Interviewer: The target is phosphopantetheine adenylyltransferase from Stenotrophomonas maltophilia: MTVANRRIAVYPGTFDPITNGHIDLVSRAAPLFEKVVVGVAQSPSKGPALPLEQRVQLARGALGHHGNVEVIGFDTLLAHFVRSVQGGVLLRGLRAVSDFEYEFQMASMNRHLIPEVETLFLTPAEQHSFISSSLVREIARLGGDVSGFVPAAVLEALRKVREAKAAQS

The starting minibinder is: HIPSPEERALMEIWDELMEELMELYDDVMYQHDDGEPVDPEVYEEFMRVFREVVRIEDMIDEVRRQ

Folding the sequences together gives this model.
């Protein structure tokens, strides 16, 4: 196993879909690190609404203007992925105070699982603090307007999912 | 140094438990990150497996002191 590089941050998630909250966090992280790897997890146990390849392409479209951000899809355990890209920092978002207990426990356990990697927390801007992928998916499923929460390409992808599900019923 | 058969057996158990713990960690993390409530049964299993990892590590330490 190669040495963890603290100049490389890994931001993992399902990104189903990527939201303006995720994009804000990356924009805040990018100037702090030599490289930010956005790891898009296959997440088969969650049954994502969008295929892995599409989630990767939507994230690349949203984040490609950063010269030091790389988007990589993966289907391995997070610990193995972080090591494979020589990540030294694991980035997490704290959207609300209620997240703190879970994130603190997860970070504490992560010291046991991948002790060479440090967990760093960032908070979103207030206008993005309530945005989550599950909220976006639920609003879109009900026919609501999510254009303020996601990029246009994501909005179009979600519309197609809704249309495909309507055709199958 | 060549570990004893007992130490090797404990290390194999540890390896299996660590792999299971990593899987549970990912499940909890991705549920929480997505904005979904974390399933309390998944979280309880995560904590149970962590305690087993610690117990096995203590047993390995004891064998190594012998």
């Amino acid at each position: 196993m190669t040495v963890a590089n603290r100049r490389i941050a890994v931001y993992p998630g399902t990104f189903d879909p990527i939201t303006n909250g995720h994009i804000d966090l990356v924009s805040r992280a990018a100037p702090l690190f030599e490289k930010v790897v956005v790891g898009v997890a296959q997440s088969p146990s969650k049954g994502p609404a969008l295929p892995l390849e599409q989630r990767v392409q939507l994230a690349r479209g949203a984040l490609g203007h950063h010269g030091n951000v790389e988007v990589i899809g993966f289907d391995t355990l997070l610990a193995h992925f972080v090591r494979s890209v020589q990540g030294g920092v694991l980035l997490r978002g704290l959207r609300a105070v209620s997240d703190f207990e879970y994130e603190f426990q997860m970070a504490s356990m992560n010291r046991h699982l991948i002790p060479e990697v440090e967990t760093l927390f960032l908070t979103p801007a207030e206008q993005h603090s309530f945005i989550s992928s599950s909220l976006v998916r639920e609003i879109a499923r009900l026919g609501g307007d999510v254009s303020g929460f996601v990029p246009a390409a994501v909005l179009e992808a979600l519309r197609k999912v809704r249309e495909a599900k309507a055709a199958q019923s | 140094h060549i570990p004893s058969p007992e130490e090797r057996a404990l290390m194999e158990i540890w390896d299996e438990l660590m792999e299971e713990l990593m899987e549970l960690y990912d499940d909890v993390m991705y549920q929480h990150d997505d904005g979904e409530p974390v399933d309390p049964e998944v979280y309880e299993e995560f904590m149970r497996v962590f305690r087993e990892v610690v117990r096995i590590e203590d047993m390995i330490d004891e064998v190594r002191r012998q």

Structures and binding outcomes here are model predictions, so experiments might show something different.

How does the binder with Phe50Tyr/Glu57Phe compare with the start?

Designer: It probably underperforms it. Tyr50 rests on target Met109 and His112 as phenylalanine does, but Phe57 gives up the glutamate's hydrogen bond to His112. That loss is the likelier cause, though this step doesn't separate the changes. The start remains the working design.

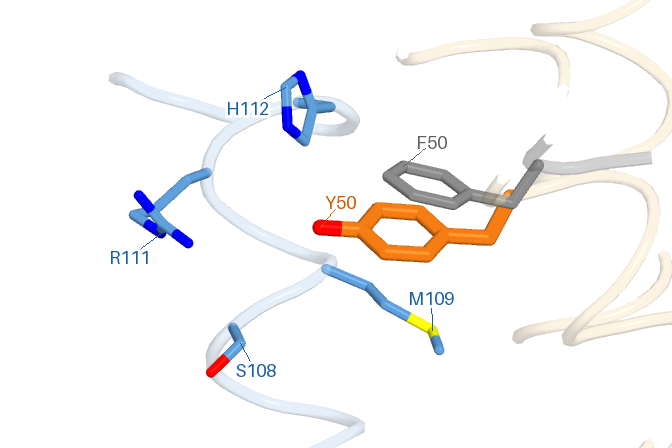
Phe50Tyr near target Met109 and His112, with the old side chain gray, the new one orange and target residues blue. Only one of the repeated predictions is pictured each time, with dashes for its possible hydrogen bonds; the text follows the consensus of the predictions, so the two can differ.

Interviewer: Does Glu12Ala make the binder less effective?

Designer: No, it is predicted to be about equally effective. Neither side chain holds a contact with the target. A tie leaves the working design unchanged.

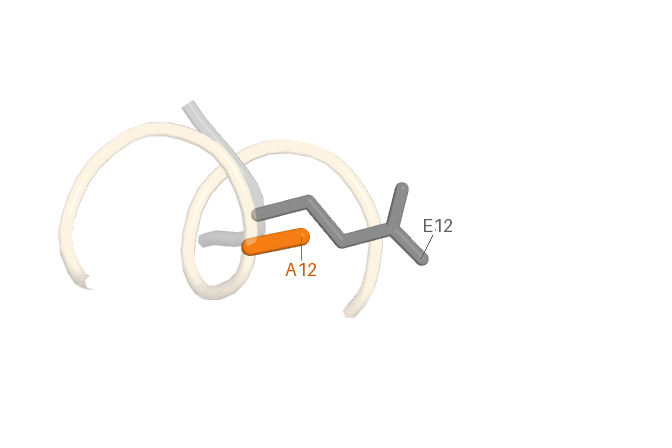
Glu12Ala, with no target residue near enough to draw.

Interviewer: Will Tyr30Phe/His32Tyr let it engage the target more strongly?

Designer: No, about as strongly, in the model. Phe30 still lies against target Gly13 and Ala41 and adds Pro12. Tyr32 leaves target Tyr102 but keeps hydrogen bonds to Arg95 and Glu103 and adds one to Asp99. Similar rings seem to do similar jobs.

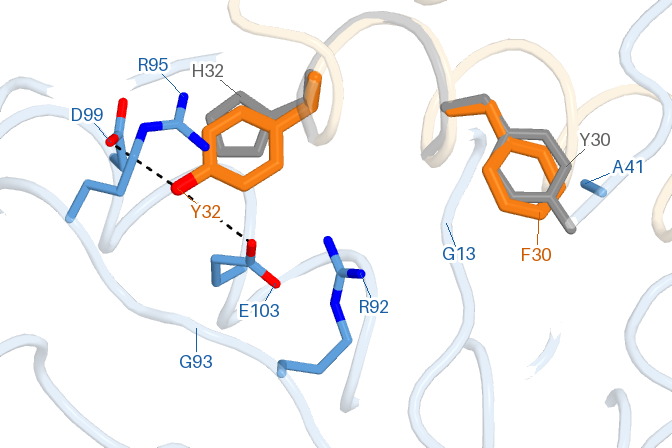
Tyr30Phe/His32Tyr among target Gly13, Ala41, Arg95, Asp99 and Glu103.

Interviewer: Is Asp34Leu predicted to strengthen or weaken binding?

Designer: Neither; predicted binding stays about the same. This residue, ending the binder's first helix, loses salt bridges to target Lys46 and Arg137, while its backbone still bonds to Ser134. Those bridges appear dispensable.

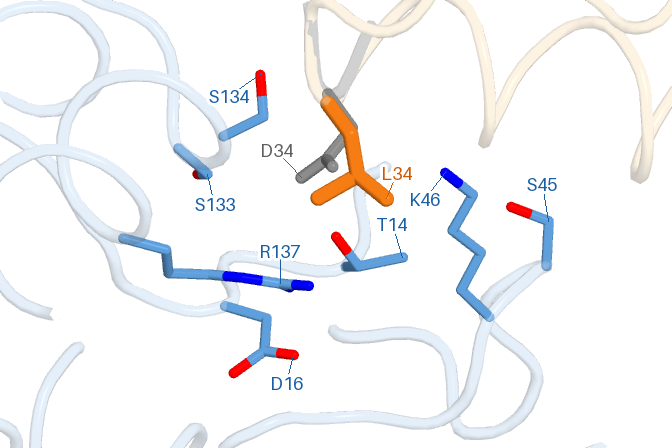
Asp34Leu beside target Lys46, Ser134 and Arg137.

Interviewer: What happens if we go with Asp26Asn?

Designer: Predicted binding gets much weaker. Asparagine still hydrogen-bonds to the backbone of target Leu78, although its packing shifts to Leu77. So small a rearrangement hardly explains the drop; perhaps a charged carboxylate is a much better partner for that backbone than a neutral amide.

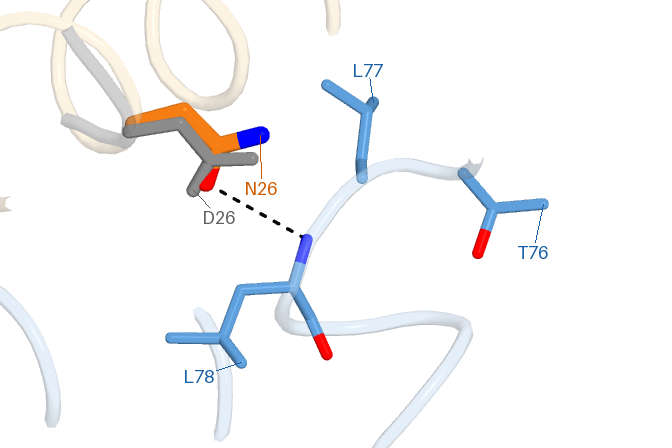
Asp26Asn beside target Thr76, Leu77 and Leu78.

Interviewer: How does Glu57Leu compare with the working design?

Designer: It probably underperforms it. Leucine cannot supply the second helix's hydrogen bond to target His112, and a new bond from binder Tyr43 to target Gln105 apparently doesn't compensate. Both nonpolar replacements at position 57 lose touch with the target.

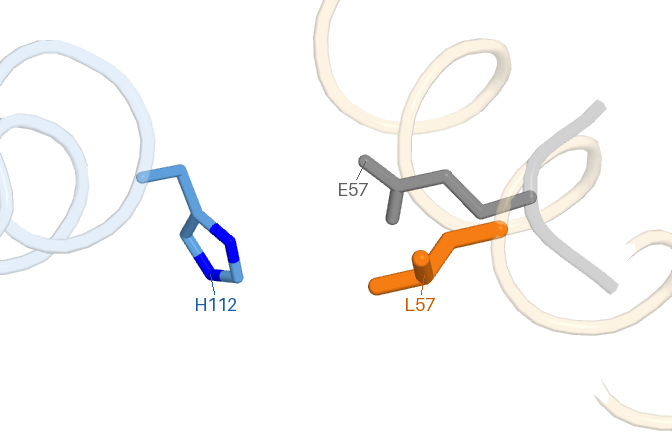
Glu57Leu near target His112.

Interviewer: Does His32Pro make the binder less effective?

Designer: Yes, far less effective, by prediction. Histidine touches target Asp99 and Tyr102, hydrogen-bonds to Glu103 and reaches Arg95 through its backbone. Proline keeps none of this and, lacking a backbone amide hydrogen, may distort the helix end, where neighboring binder residues also lose contacts.

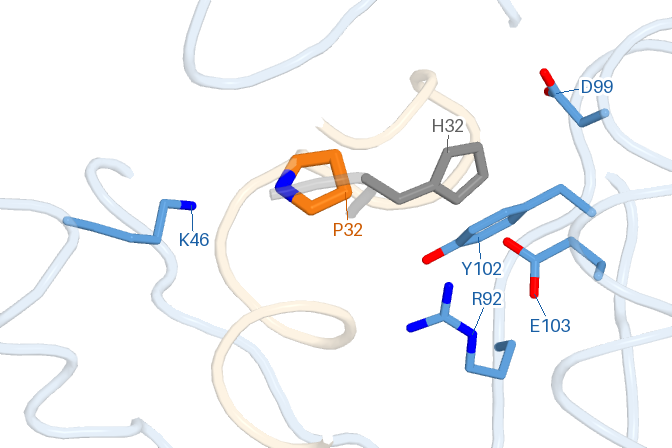
His32Pro near target Asp99, Tyr102 and Glu103.

Interviewer: Will Glu19Leu/Tyr43Ile give a stronger hold?

Designer: No, the expected hold is about as strong. Binder position 19 only grazes the target either way, and Ile43 leans on target Tyr102 as tyrosine does, suggesting that this contact needs no ring.

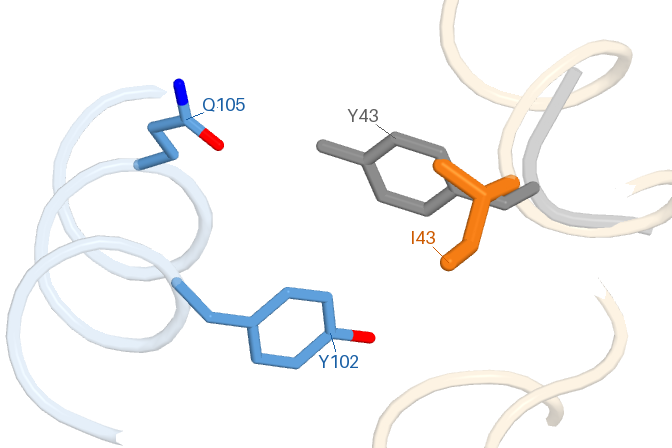
Tyr43Ile beside target Tyr102 and Gln105.

Interviewer: Should Asp27Phe/Asp34Met strengthen or weaken binding?

Designer: Neither; the prediction is about level. Position 27 loses a faint touch on target Ser45. Met34 trades the salt bridges for packing against target Thr14 and keeps the backbone bonds to Ser134, again suggesting that its charge is optional.

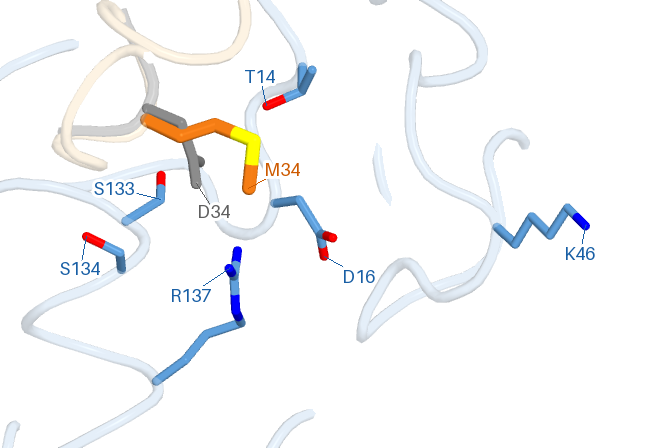
Asp34Met among target Thr14, Lys46, Ser134 and Arg137.

Interviewer: What happens to binding with Met18Ile?

Designer: It is predicted to improve. Ile18, in the first helix, lets go of target His112 but stays on Leu113, which binder Met22 now reaches too. The shorter, branched side chain may let the helix fit more closely around that leucine. This change joins the working design.

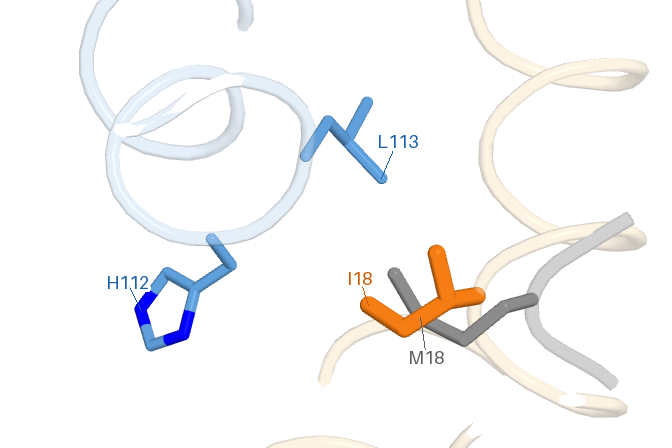
Met18Ile beside target His112 and Leu113.

Interviewer: How does His32Asp/Asp33Gln fare against that design?

Designer: It probably underperforms it. Asp32 takes over the salt bridge to target Arg92, while Gln33 bonds to the backbone of target Pro12. However, the histidine's packing is gone and a negative charge sits near target Glu103. Repulsion is plausible, though either change could contribute.

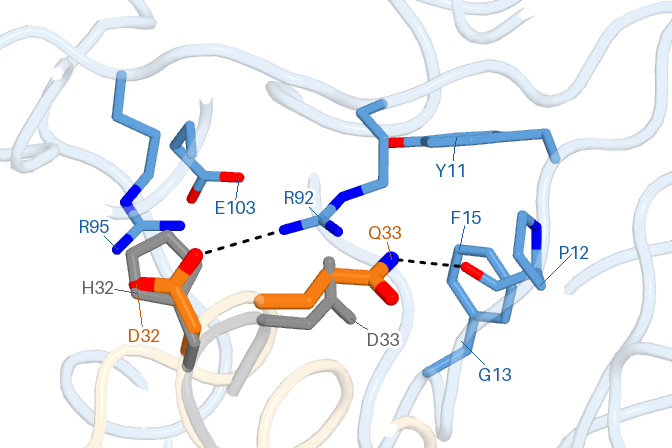
His32Asp/Asp33Gln among target Pro12, Arg92, Arg95 and Glu103.

Interviewer: Does Asp26Ser render the binder less effective?

Designer: Yes, much less, in the model. Serine only brushes target Leu78 and loses the hydrogen bond to its backbone. Taken with the asparagine result, this suggests that both aspartate's reach and its charge matter.

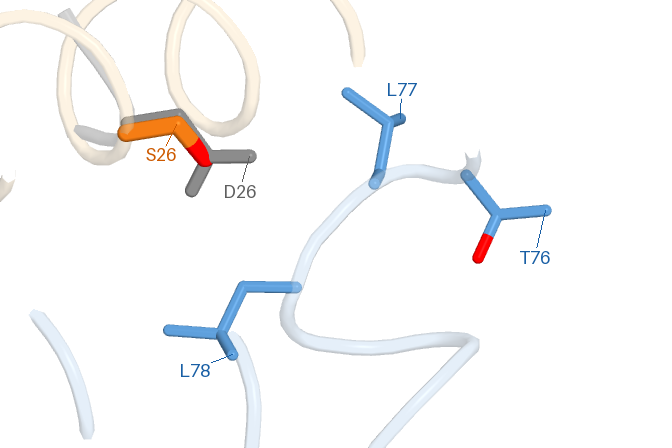
Asp26Ser near target Thr76, Leu77 and Leu78.

Interviewer: Will Phe50Tyr alone let it engage more strongly?

Designer: No, computed binding is about as strong. Either ring covers target Met109 and His112, and the hydroxyl adds no evident contact. That points to Glu57Phe as the costly change in the first step.

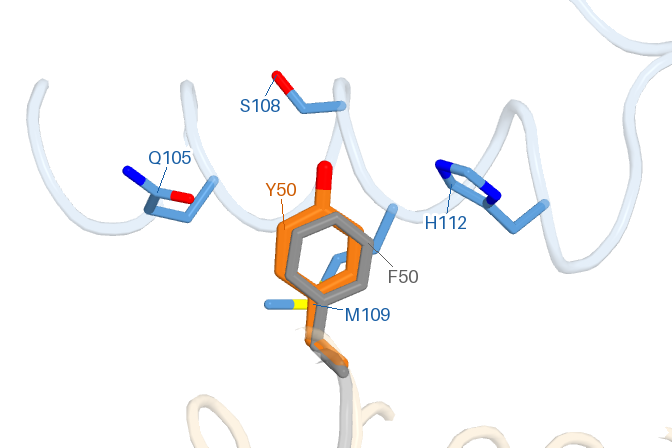
Phe50Tyr beside target Ser108, Met109 and His112.

Interviewer: Is Asp34His/Glu57Thr predicted to strengthen or weaken binding?

Designer: Predicted to weaken it greatly. The variant cannot be placed reliably on the target, so its contacts are unknown. Removing Glu57, the partner of target His112, fits earlier losses, and histidine might sit poorly by target Lys46 and Arg137, but both ideas are conjecture.

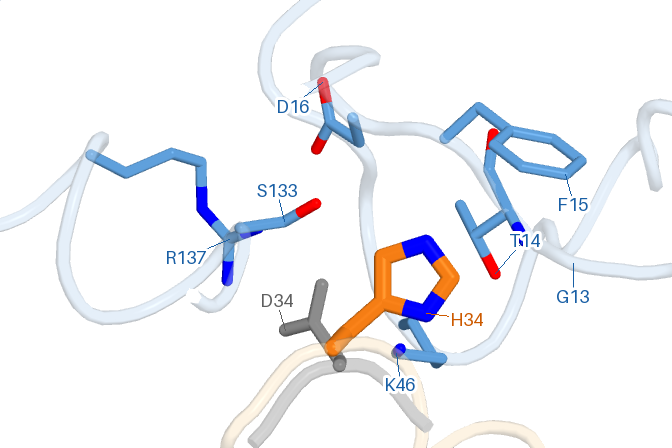
Asp34His laid onto the earlier design's pose, near target Thr14, Lys46 and Arg137.

Interviewer: What happens if we go with Met29Tyr?

Designer: Predicted binding improves. Tyrosine retains methionine's packing against target Pro12, Leu78, Arg92 and Met106, and adds hydrogen bonds to Arg92 and the Pro12 backbone. A ring with a polar tip seems to suit this partly greasy, partly polar site. The working design now carries Tyr29 along with Ile18.

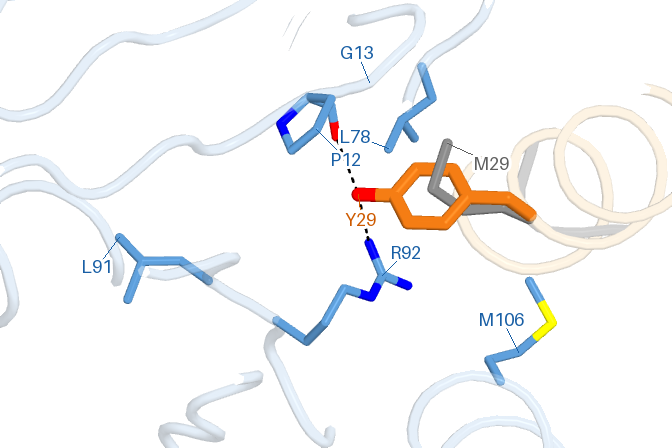
Met29Tyr among target Pro12, Leu78, Arg92 and Met106.

Interviewer: How does Met22Tyr measure up to that?

Designer: It probably falls short. Tyr22 stays on target Leu77, Ala79 and Leu113 and gains hydrogen bonds to Arg83 and the Leu113 backbone, but leaves His80. Binder His32 also loses its backbone bond to target Arg95. The rigid ring may nudge the helix, costing more than the new bonds return.

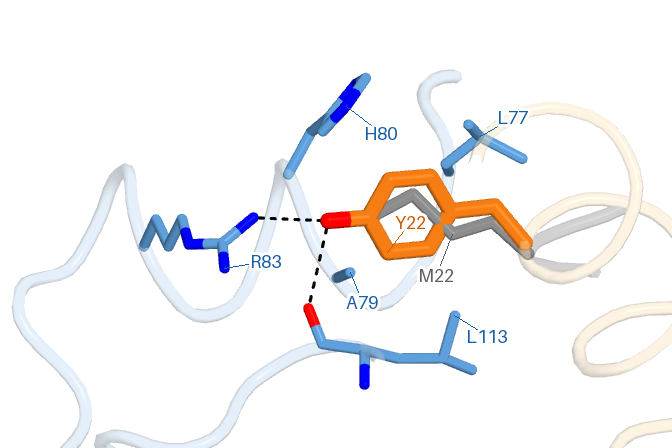
Met22Tyr among target Leu77, Ala79, His80, Arg83 and Leu113.

Interviewer: Does Asp27Ile/Phe46Met make the binder less effective?

Designer: No, it is predicted to be more effective, and both changes are kept. Ile27 has no lasting target contact, Met46 meets target Met106 and Met109 just as phenylalanine does, and binder Tyr30 picks up target Thr14. The contacts don't clearly explain the gain, and neither change can be credited alone.

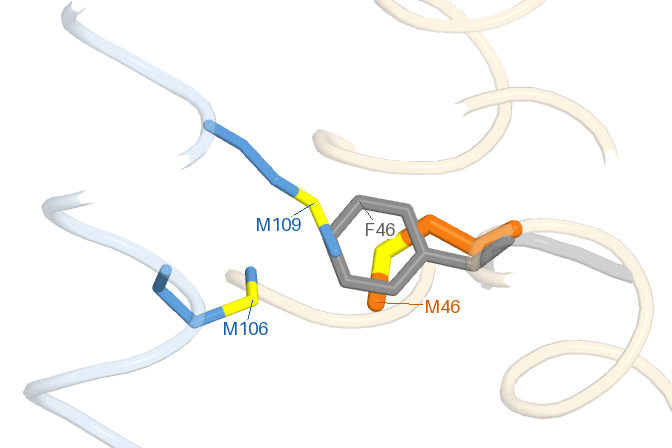
Phe46Met beside target Met106 and Met109.

Interviewer: Which design is best overall?

Designer: The one carrying Met18Ile/Asp27Ile/Met29Tyr/Phe46Met. It is predicted to bind far better than the start, with a confidently modelled interface. Its sequence is: HIPSPEERALMEIWDELIEELMELYDIVYYQHDDGEPVDPEVYEEMMRVFREVVRIEDMIDEVRRQ

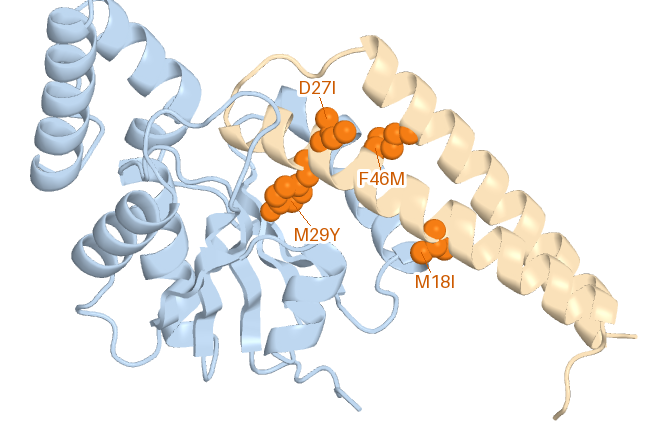
The final complex, with the target pale blue, the binder pale orange and side chains that differ from the start as orange spheres.

Interviewer: What does this target want from a binder?

Designer: The predictions favor nonpolar cover for target Met106, Met109 and Leu113, supplied by binder Ile18, Leu21, Met22 and Tyr25 on the first helix and Met46, Met47 and a ring at 50 on the second. Met46 is supported only together with Ile27.

They also favor well-placed polar groups: aspartate at binder position 26 for the target's Leu78 backbone, tyrosine at 29 for its Pro12 and Arg92, a hydrogen-bonding ring at 32 for its Glu103, probably aspartate at 33 for its Arg92, and glutamate at 57 for its His112.

Binder positions 12, 19, 34 and 43 look more forgiving, though histidine at 34 remains doubtful. The predictions argue against asparagine or serine at 26, tyrosine at 22, proline at 32, the His32Asp/Asp33Gln pair, and giving up Glu57.